The target is a bacterial transcriptional regulator, and the chain used here may be only one domain of it.

Target sequence: MARGFTHPRIEDITLNEILHALADPVRRNVVQKLMSGEVLNCSNTCSKLSPSTVSFHYKILREAGLVYSEKKGVEVLNTLRSNDVNARFPGLLDAILNCSKNAP

Starting binder, a minibinder of 88 residues: QNYLPNREEEKILIQSLKQGDIALEEYKKTGDKEKAFRQILKLIEKLKKEIPKLPVEDYFEEFFEYYENRGYELSDEILEEFEKFLNQ

Structure prediction before any mutation:
């Protein structure tokens, strides 16, 4: 039985976990979709990945402080914590994502 | 402190989670609760052996919590609770 999601406080967001989370191209693509304003759950994040694989990626993103997850009815909605990450590491998220846009 | 799996460990974990999804989908089609339970337990045991430091319960949280609260036994009561989990 899930109790709800645990999200790190802004002061607990670490550089190591941000860099680890964004070292994976699937997770960078997810963050880019969220930054563009897409509303994502596990079913509409990536059709080629299994639900548990998508949930795994969201767990890494959530624990790093990049994503906020909340239950809305039967769905889990995910949004980007860009303001919090930018408060901790100004310019970092934009730099990584801009470099990622040109990656194969 | 969070355990951060490396690239090979993530690949192993993703493959195991994918097989867990297949096991649950097969349960939804066949109703075979014991097969699904054994498949998930094998995946968990494999992960604990291959990545001993991995807190496997964090990645199988809903499933592991379900079985841990029921003692990992295949009683009729536990199978009913597992069925409720699968039908969410």
């Amino acid at each position: 039985m899930a109790r709800g999601f645990t999200h790190p406080r802004i002061e607990d967001i670490t550089l190591n976990e941000i860099l680890h989370a964004l070292a994976d191209p699937v997770r960078r693509n997810v963050v880019q979709k969220l930054m563009s304003g897409e509303v994502l759950n596990c079913s509409n994040t990536c059709s080629k990945l299994s639900p548990s694989t998508v949930s795994f990626h969201y767990k890494i993103l959530r624990e790093a402080g990049l994503v906020y997850s909340e239950k809305k009815g039967v769905e889990v909605l995910n949004t980007l914590r860009s303001n919090d990450v930018n408060a901790r590491f100004p310019g970092l998220l934009d730099a990584i994502l801009n470099c990622s846009k040109n990656a194969p | 402190q969070n355990y951060l799996p490396n690239r090979e460990e993530e690949k192993i974990l993703i493959q195991s989670l994918k097989q867990g999804d297949i096991a649950l989908e097969e349960y939804k089609k066949t109703g075979d609760k014991e097969k699904a339970f054994r498949q998930i337990l094998k995946l968990i045991e494999k992960l604990k052996k291959e990545i001993p430091k991995l807190p496997v319960e964090d990645y199988f949280e809903e499933f592991f919590e379900y079985y841990e609260n029921r003692g990992y036994e295949l009683s009729d009561e536990i199978l009913e609770e597992f069925e409720k989990f699968l039908n969410q």

Everything that follows, the structures as well as the verdicts on binding, is computed from modelled interfaces; none of it is measured.

## Mutant 1

The binder is altered by four changes: E to M at position 10, L to I at 13, I to L at 14 and E to M at 65. Its predicted grip on the target is much loosened, so the starting design stays the current lead. In that lead, E10, L13 and I14 share the first helix and all touch the target's F56. E10 also forms a salt bridge with the target's R27, while I14 reaches T53. E65, on helix 3, only grazes the target's first three residues. The model finds no settled docking for the mutant, so there are no new contacts to read. Losing the charge at position 10 may matter, but four changes at once can't tell us.

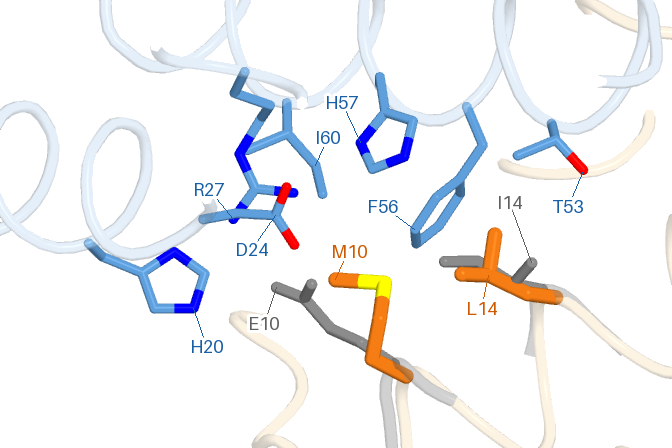
E10 to M and I14 to L, with the old side chains in gray, the new ones in orange and the target's H20, D24, R27, T53, F56, H57 and I60 in blue. Throughout, dashed lines are the polar contacts of just the one model drawn; a bond that most other predictions lack is treated as absent in the text.

## Mutant 2

Entry for the E to L variant at position 10, a single change. Predicted verdict: a badly impaired binder, and the current lead stays. Now the position speaks for itself. E10 pairs with the target's R27 and lies along F56, though the target's D24, also negative, is close by. With leucine there, the model again settles on no reliable docking. The likely reason is charge: leucine is greasy enough for F56 but has nothing to offer an arginine.

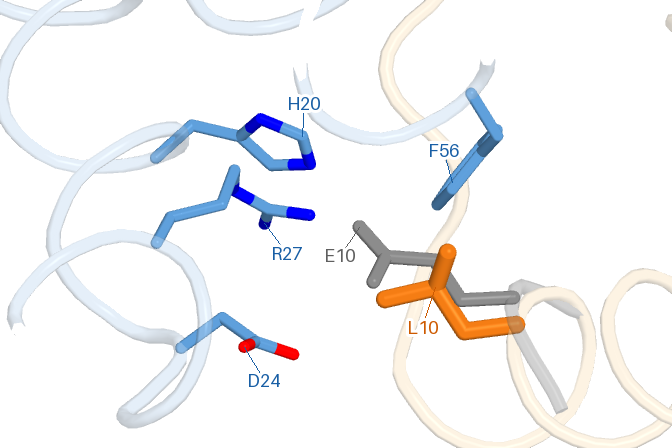
E10 to L, laid onto the earlier design's pose, near the target's H20, D24, R27 and F56.

## Mutant 3

Following L to Y at position 4, the binder–target complex shows impaired binding, by prediction. The current lead stays. L4 sits in the loop before the first helix, where it rests against the target's E17 and H20. The tyrosine version has no docking the model trusts, so we can't see where the ring would go. Size is a reasonable suspect, since tyrosine is much bulkier than leucine.

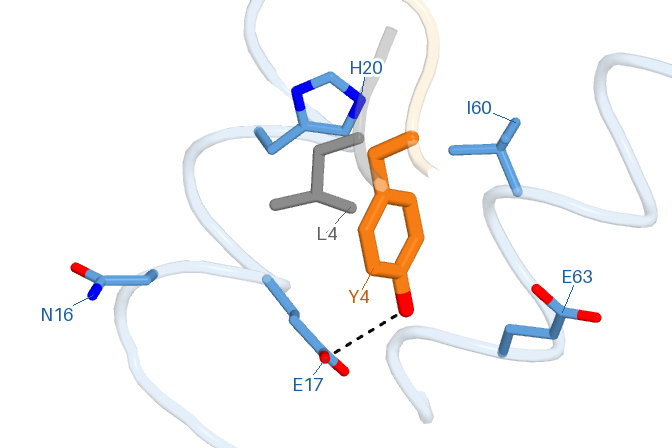
L4 to Y, near the target's N16, E17, H20, I60 and E63.

## Mutant 4

The binder is altered by L to M at position 13. Its grip on the target is predicted to be much tightened, and this mutant becomes the current lead. On the first helix, L13 touches the target's F56, and M13 touches the same ring. Methionine is long and flexible, which may let it follow an aromatic face more easily. Two salt bridges also appear on helix 3, from the binder's E62 to the target's K59 and from the binder's R70 to the target's E75.

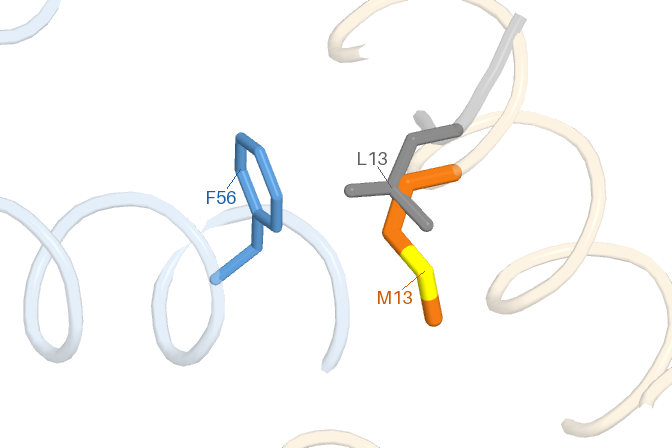
L13 to M, beside the target's F56.

## Mutant 5

Entry for the N to E variant at position 69. Predicted verdict: an equivalent binder, so the current lead stays. N69, on helix 3, hydrogen-bonds to the target's K71 and touches V74. E69 only skims those two residues, and the neighboring salt bridge from the binder's R70 to the target's E75 disappears. Since the prediction hardly moves, these contacts probably contribute little in this version of the binder.

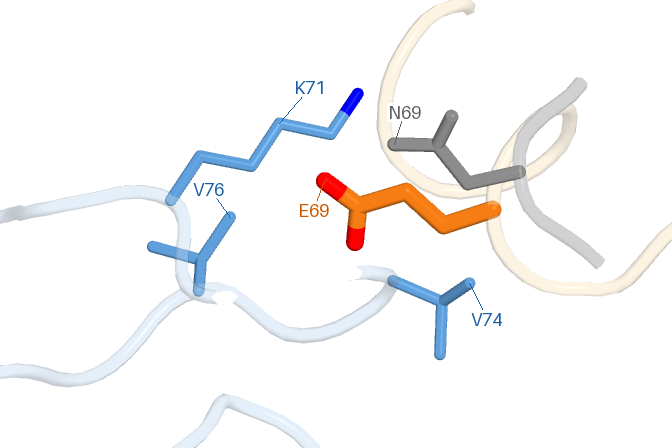
N69 to E, near the target's K71, V74 and V76.

## Mutant 6

Following E to R at position 83, the complex is predicted to show essentially unchanged binding. The current lead stays. E83 is on the last helix, just brushing the target's M1. Arginine makes fuller contact with M1 but brings its positive charge close to the target's R3. Perhaps the added contact and the repulsion cancel.

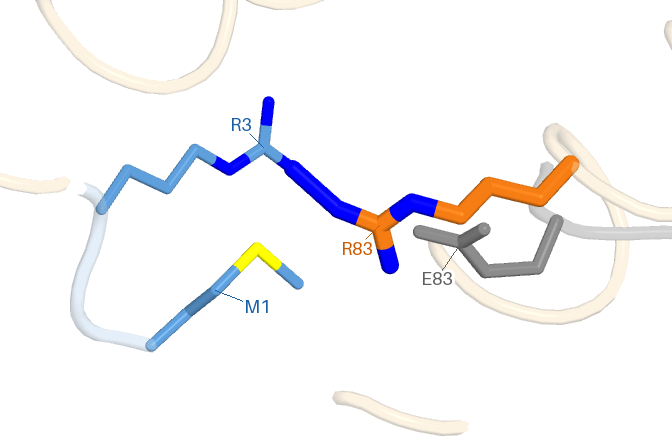
E83 to R, near the target's M1 and R3.

## Mutant 7

The binder is altered by E to A at the same position, 83. Its grip is predicted to be kept about as it was, and the current lead stays. Alanine's short side chain has no lasting contact with the target, where glutamate had only a faint one with M1. There was little to lose, which probably explains the result.

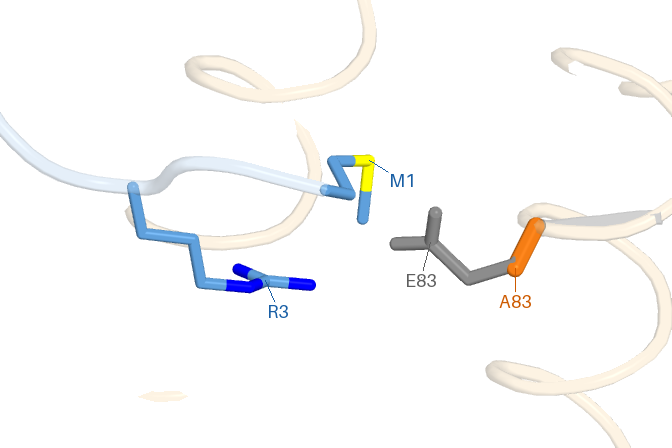
E83 to A, near the target's M1 and R3.

## Mutant 8

Entry for a variant with four changes: L to I at position 4, I to V at 14, E to Q at 61 and R to K at 70. Predicted verdict: an impaired binder, and the current lead stays. I4 still meets the target's E17 and H20, and V14 still meets T53 and F56. The visible losses are on helix 3. E61 gives up its salt bridge with the target's R3, and R70 gives up its salt bridge with E75 and its hydrogen bond to the backbone of V74. Lost charge pairing may be part of the story, but the changes came together, so none can be blamed alone.

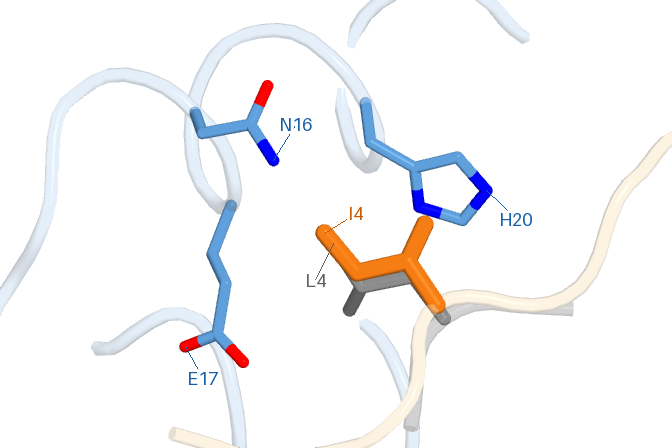
L4 to I, near the target's N16, E17 and H20.

## Mutant 9

Following E to D at position 83, the complex shows about the same binding, again by prediction. The current lead stays. Aspartate keeps the negative charge on a shorter side chain, and it brushes the target's M1 just as glutamate did. With so slight a contact before and after, little difference is expected.

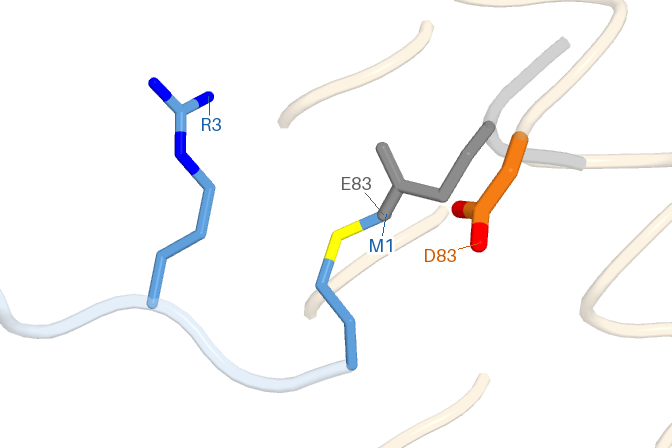
E83 to D, near the target's M1 and R3.

## Mutant 10

The binder is altered by I to M at position 14. Its predicted grip is much loosened, and the current lead stays. What's odd is that M14, on the first helix, still touches the target's T53 and F56, as I14 does, and the binder's E62 even gains a hydrogen bond to the target's S55. The contacts don't explain this drop. What we can say is that methionine, welcome at position 13, is not welcome one residue along.

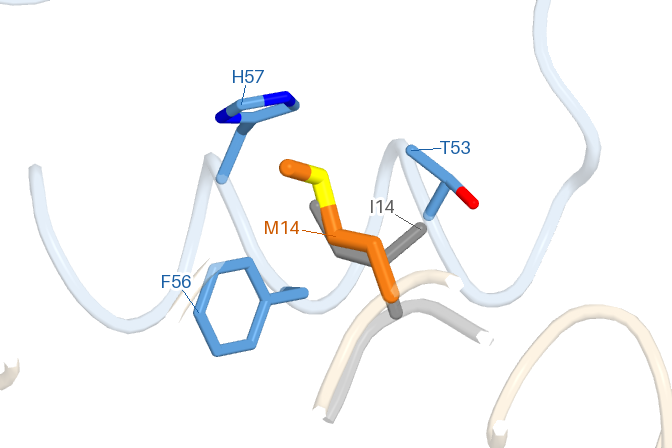
I14 to M, near the target's T53, F56 and H57.

## Mutant 11

Entry for the E to I variant at position 61. Predicted verdict: a roughly equivalent binder, and the current lead stays. On helix 3, E61 touches the target's M1 and forms a salt bridge with R3. Isoleucine can't pair with that arginine and makes no lasting contact. The prediction barely registers the loss, so this salt bridge probably adds little.

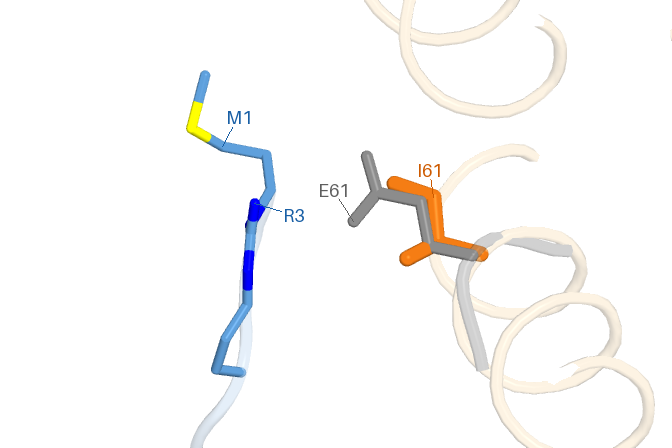
E61 to I, near the target's M1 and R3.

## Mutant 12

Following P to E at position 5, E to G at 10, D to S at 58 and E to T at 68, the complex is predicted to show strongly impaired binding. The current lead stays. P5, in the leading loop, touches the target's H20 and hydrogen-bonds to it through its own backbone. E10 holds R27 and lies against F56 and I60. D58 has only a faint contact with K59, and E68 has none. The mutant has no dependable docking. Glycine has no side chain to reach R27, which fits the earlier leucine result, though the other changes may contribute.

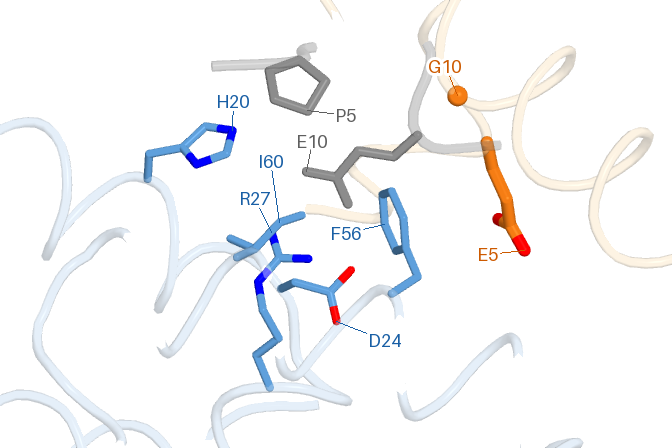
P5 to E and E10 to G, laid onto the earlier design's pose, near the target's H20, D24, R27, F56 and I60.

## Mutant 13

The binder is altered by F to M at position 63. Its grip is predicted to be tightened, and this mutant becomes the current lead. Position 63 is on helix 3, against the target's S52, and both side chains touch that serine. Around it, the binder's D21 now contacts S52 and hydrogen-bonds to its backbone, while E62 trades its contact with K59 for a hydrogen bond to S55. A slimmer, more flexible side chain may simply sit better beside a small serine.

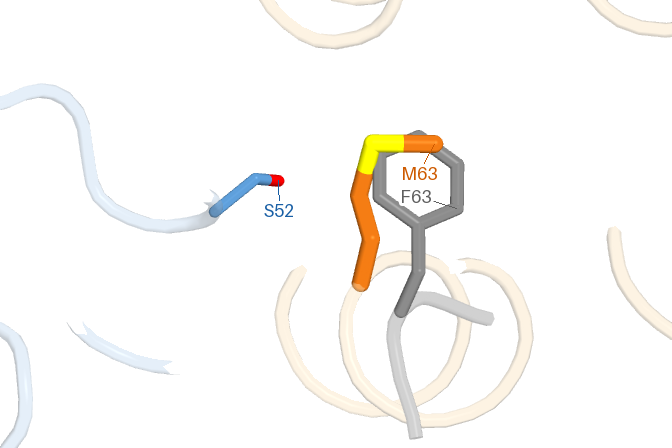
F63 to M, beside the target's S52.

## Mutant 14

Entry for a variant with L to F at position 4, P to L at 5, I to A at 14 and Y to D at 66. Predicted verdict: an impaired binder, and the current lead stays. F4 adds the target's N16 to its contacts, and L5 reaches F56 while keeping its backbone hydrogen bond to H20. But A14 loses the side-chain contact with T53 and F56, keeping only a backbone hydrogen bond to T53. D66 swaps contact with C42 and P51 for a hydrogen bond to S55. Lost greasy contact may outweigh the gains, though we can't say which change costs most.

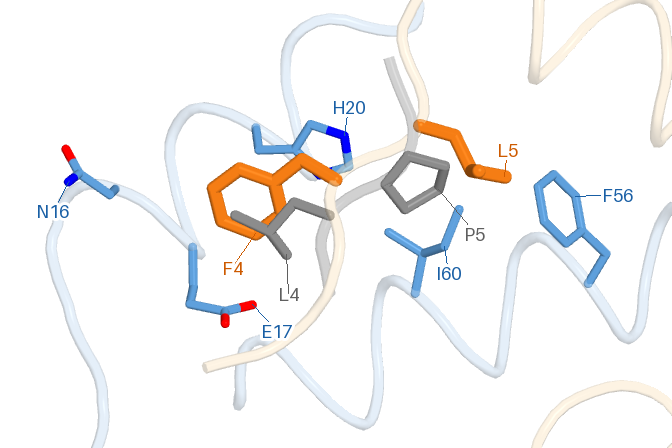
L4 to F and P5 to L, near the target's N16, E17, H20, F56 and I60.

## Mutant 15

Following P to M at position 5, Y to A at 66, N to E at 69 and R to I at 70, the complex is predicted to show improved binding, and this mutant becomes the current lead. M5 keeps the backbone hydrogen bond to the target's H20 and adds contact with F56. On helix 3, A66 still touches P51 but gives up C42. E69 hydrogen-bonds to the backbone of C42 and V76, and I70 exchanges a salt bridge with E75 for contact with C42 and P51. Greasy I70 plausibly suits that pair, but the credit belongs to the four together.

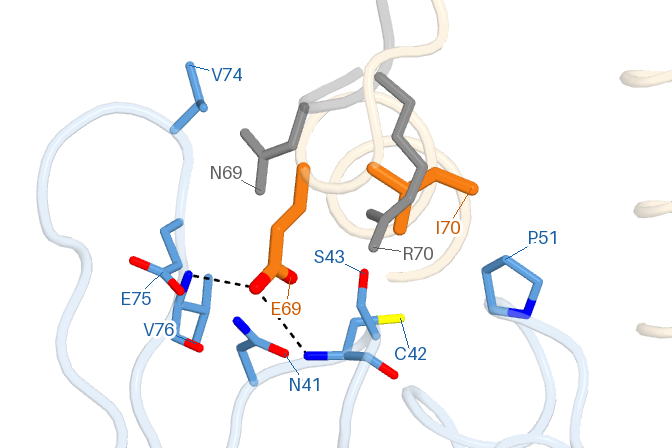
N69 to E and R70 to I, with the old binder laid onto the new pose, near the target's N41, C42, S43, P51, V74, E75 and V76.

## Mutant 16

The binder is altered by A to L at position 66. Its predicted grip is loosened, and the current lead stays. Leucine touches the target's P51 and recovers C42, and D21 regains contact with S52, so the contact list actually grows. It doesn't explain the result. Crowding from the larger side chain is possible, but the contacts don't show it.

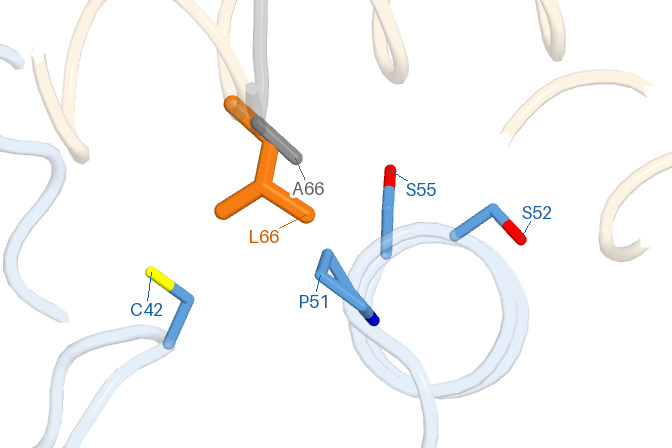
A66 to L, near the target's C42, P51, S52 and S55.

## Mutant 17

Entry for the E to M variant at position 61. Predicted verdict: about equivalent, and the current lead stays. E61 touches the target's M1, while M61 only skims R3. As with isoleucine, swapping the charge for a greasy side chain changes little, probably because this contact is marginal.

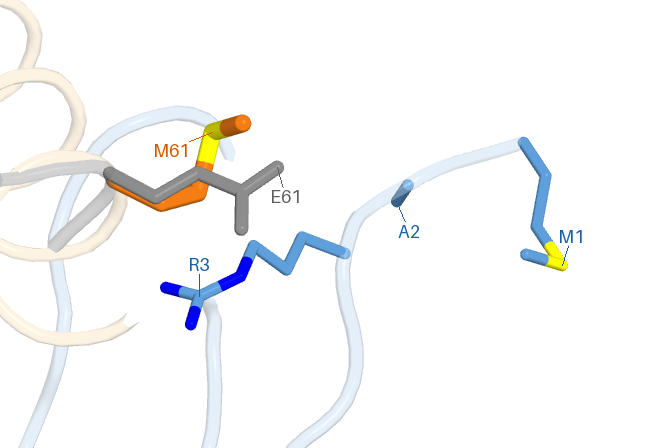
E61 to M, near the target's M1, A2 and R3.

## Where the design ends up

The overall best is the mutant with M5, A66, E69 and I70, which also carries M13 and M63 from earlier rounds. It is predicted to bind far better than the starting design.

Final binder: QNYLMNREEEKIMIQSLKQGDIALEEYKKTGDKEKAFRQILKLIEKLKKEIPKLPVEDYFEEMFEAYEEIGYELSDEILEEFEKFLNQ

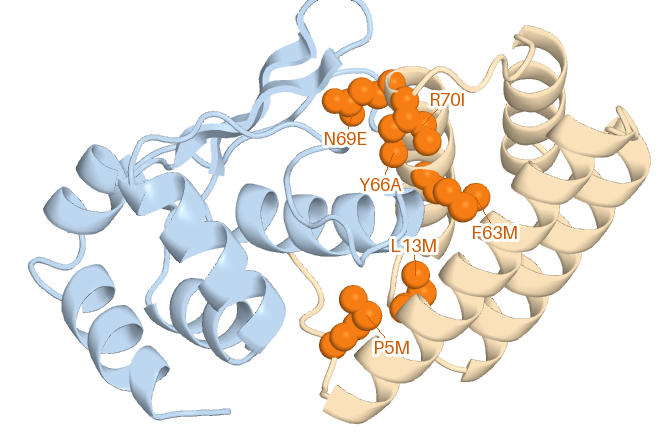
The whole final complex, with the target in pale blue, the binder in pale orange and the side chains that differ from the start as orange spheres.

## What this target wants from a binder

The predictions favor a first helix built around the target's F56. Keep glutamate at position 10, where it can pair with R27: leucine alone is costly, and the mutants carrying methionine or glycine there also do badly. Put methionine at 13, but keep isoleucine at 14, where methionine alone is costly and no mixed mutant with another residue does well.

In the leading loop, leucine at 4 suits E17 and H20, and tyrosine should be avoided. Methionine at 5 belongs to a successful set, but its own share is unknown.

On helix 3, the predictions favor methionine over phenylalanine at 63, beside S52. At 66, near P51, alanine is preferred to leucine in the final setting. Glutamate at 69 and isoleucine at 70 arrive in the same successful set, facing C42, P51 and the strand at E75 and V76. Glutamate at 69 does nothing noticeable by itself in an earlier lead, so treat the group as a package.

Positions 61 and 83, near the target's first residues, tolerate every single change tried, so effort is better spent elsewhere. And a longer contact list is no guarantee: positions 14 and 66 both show contacts kept or gained while the predicted binding falls.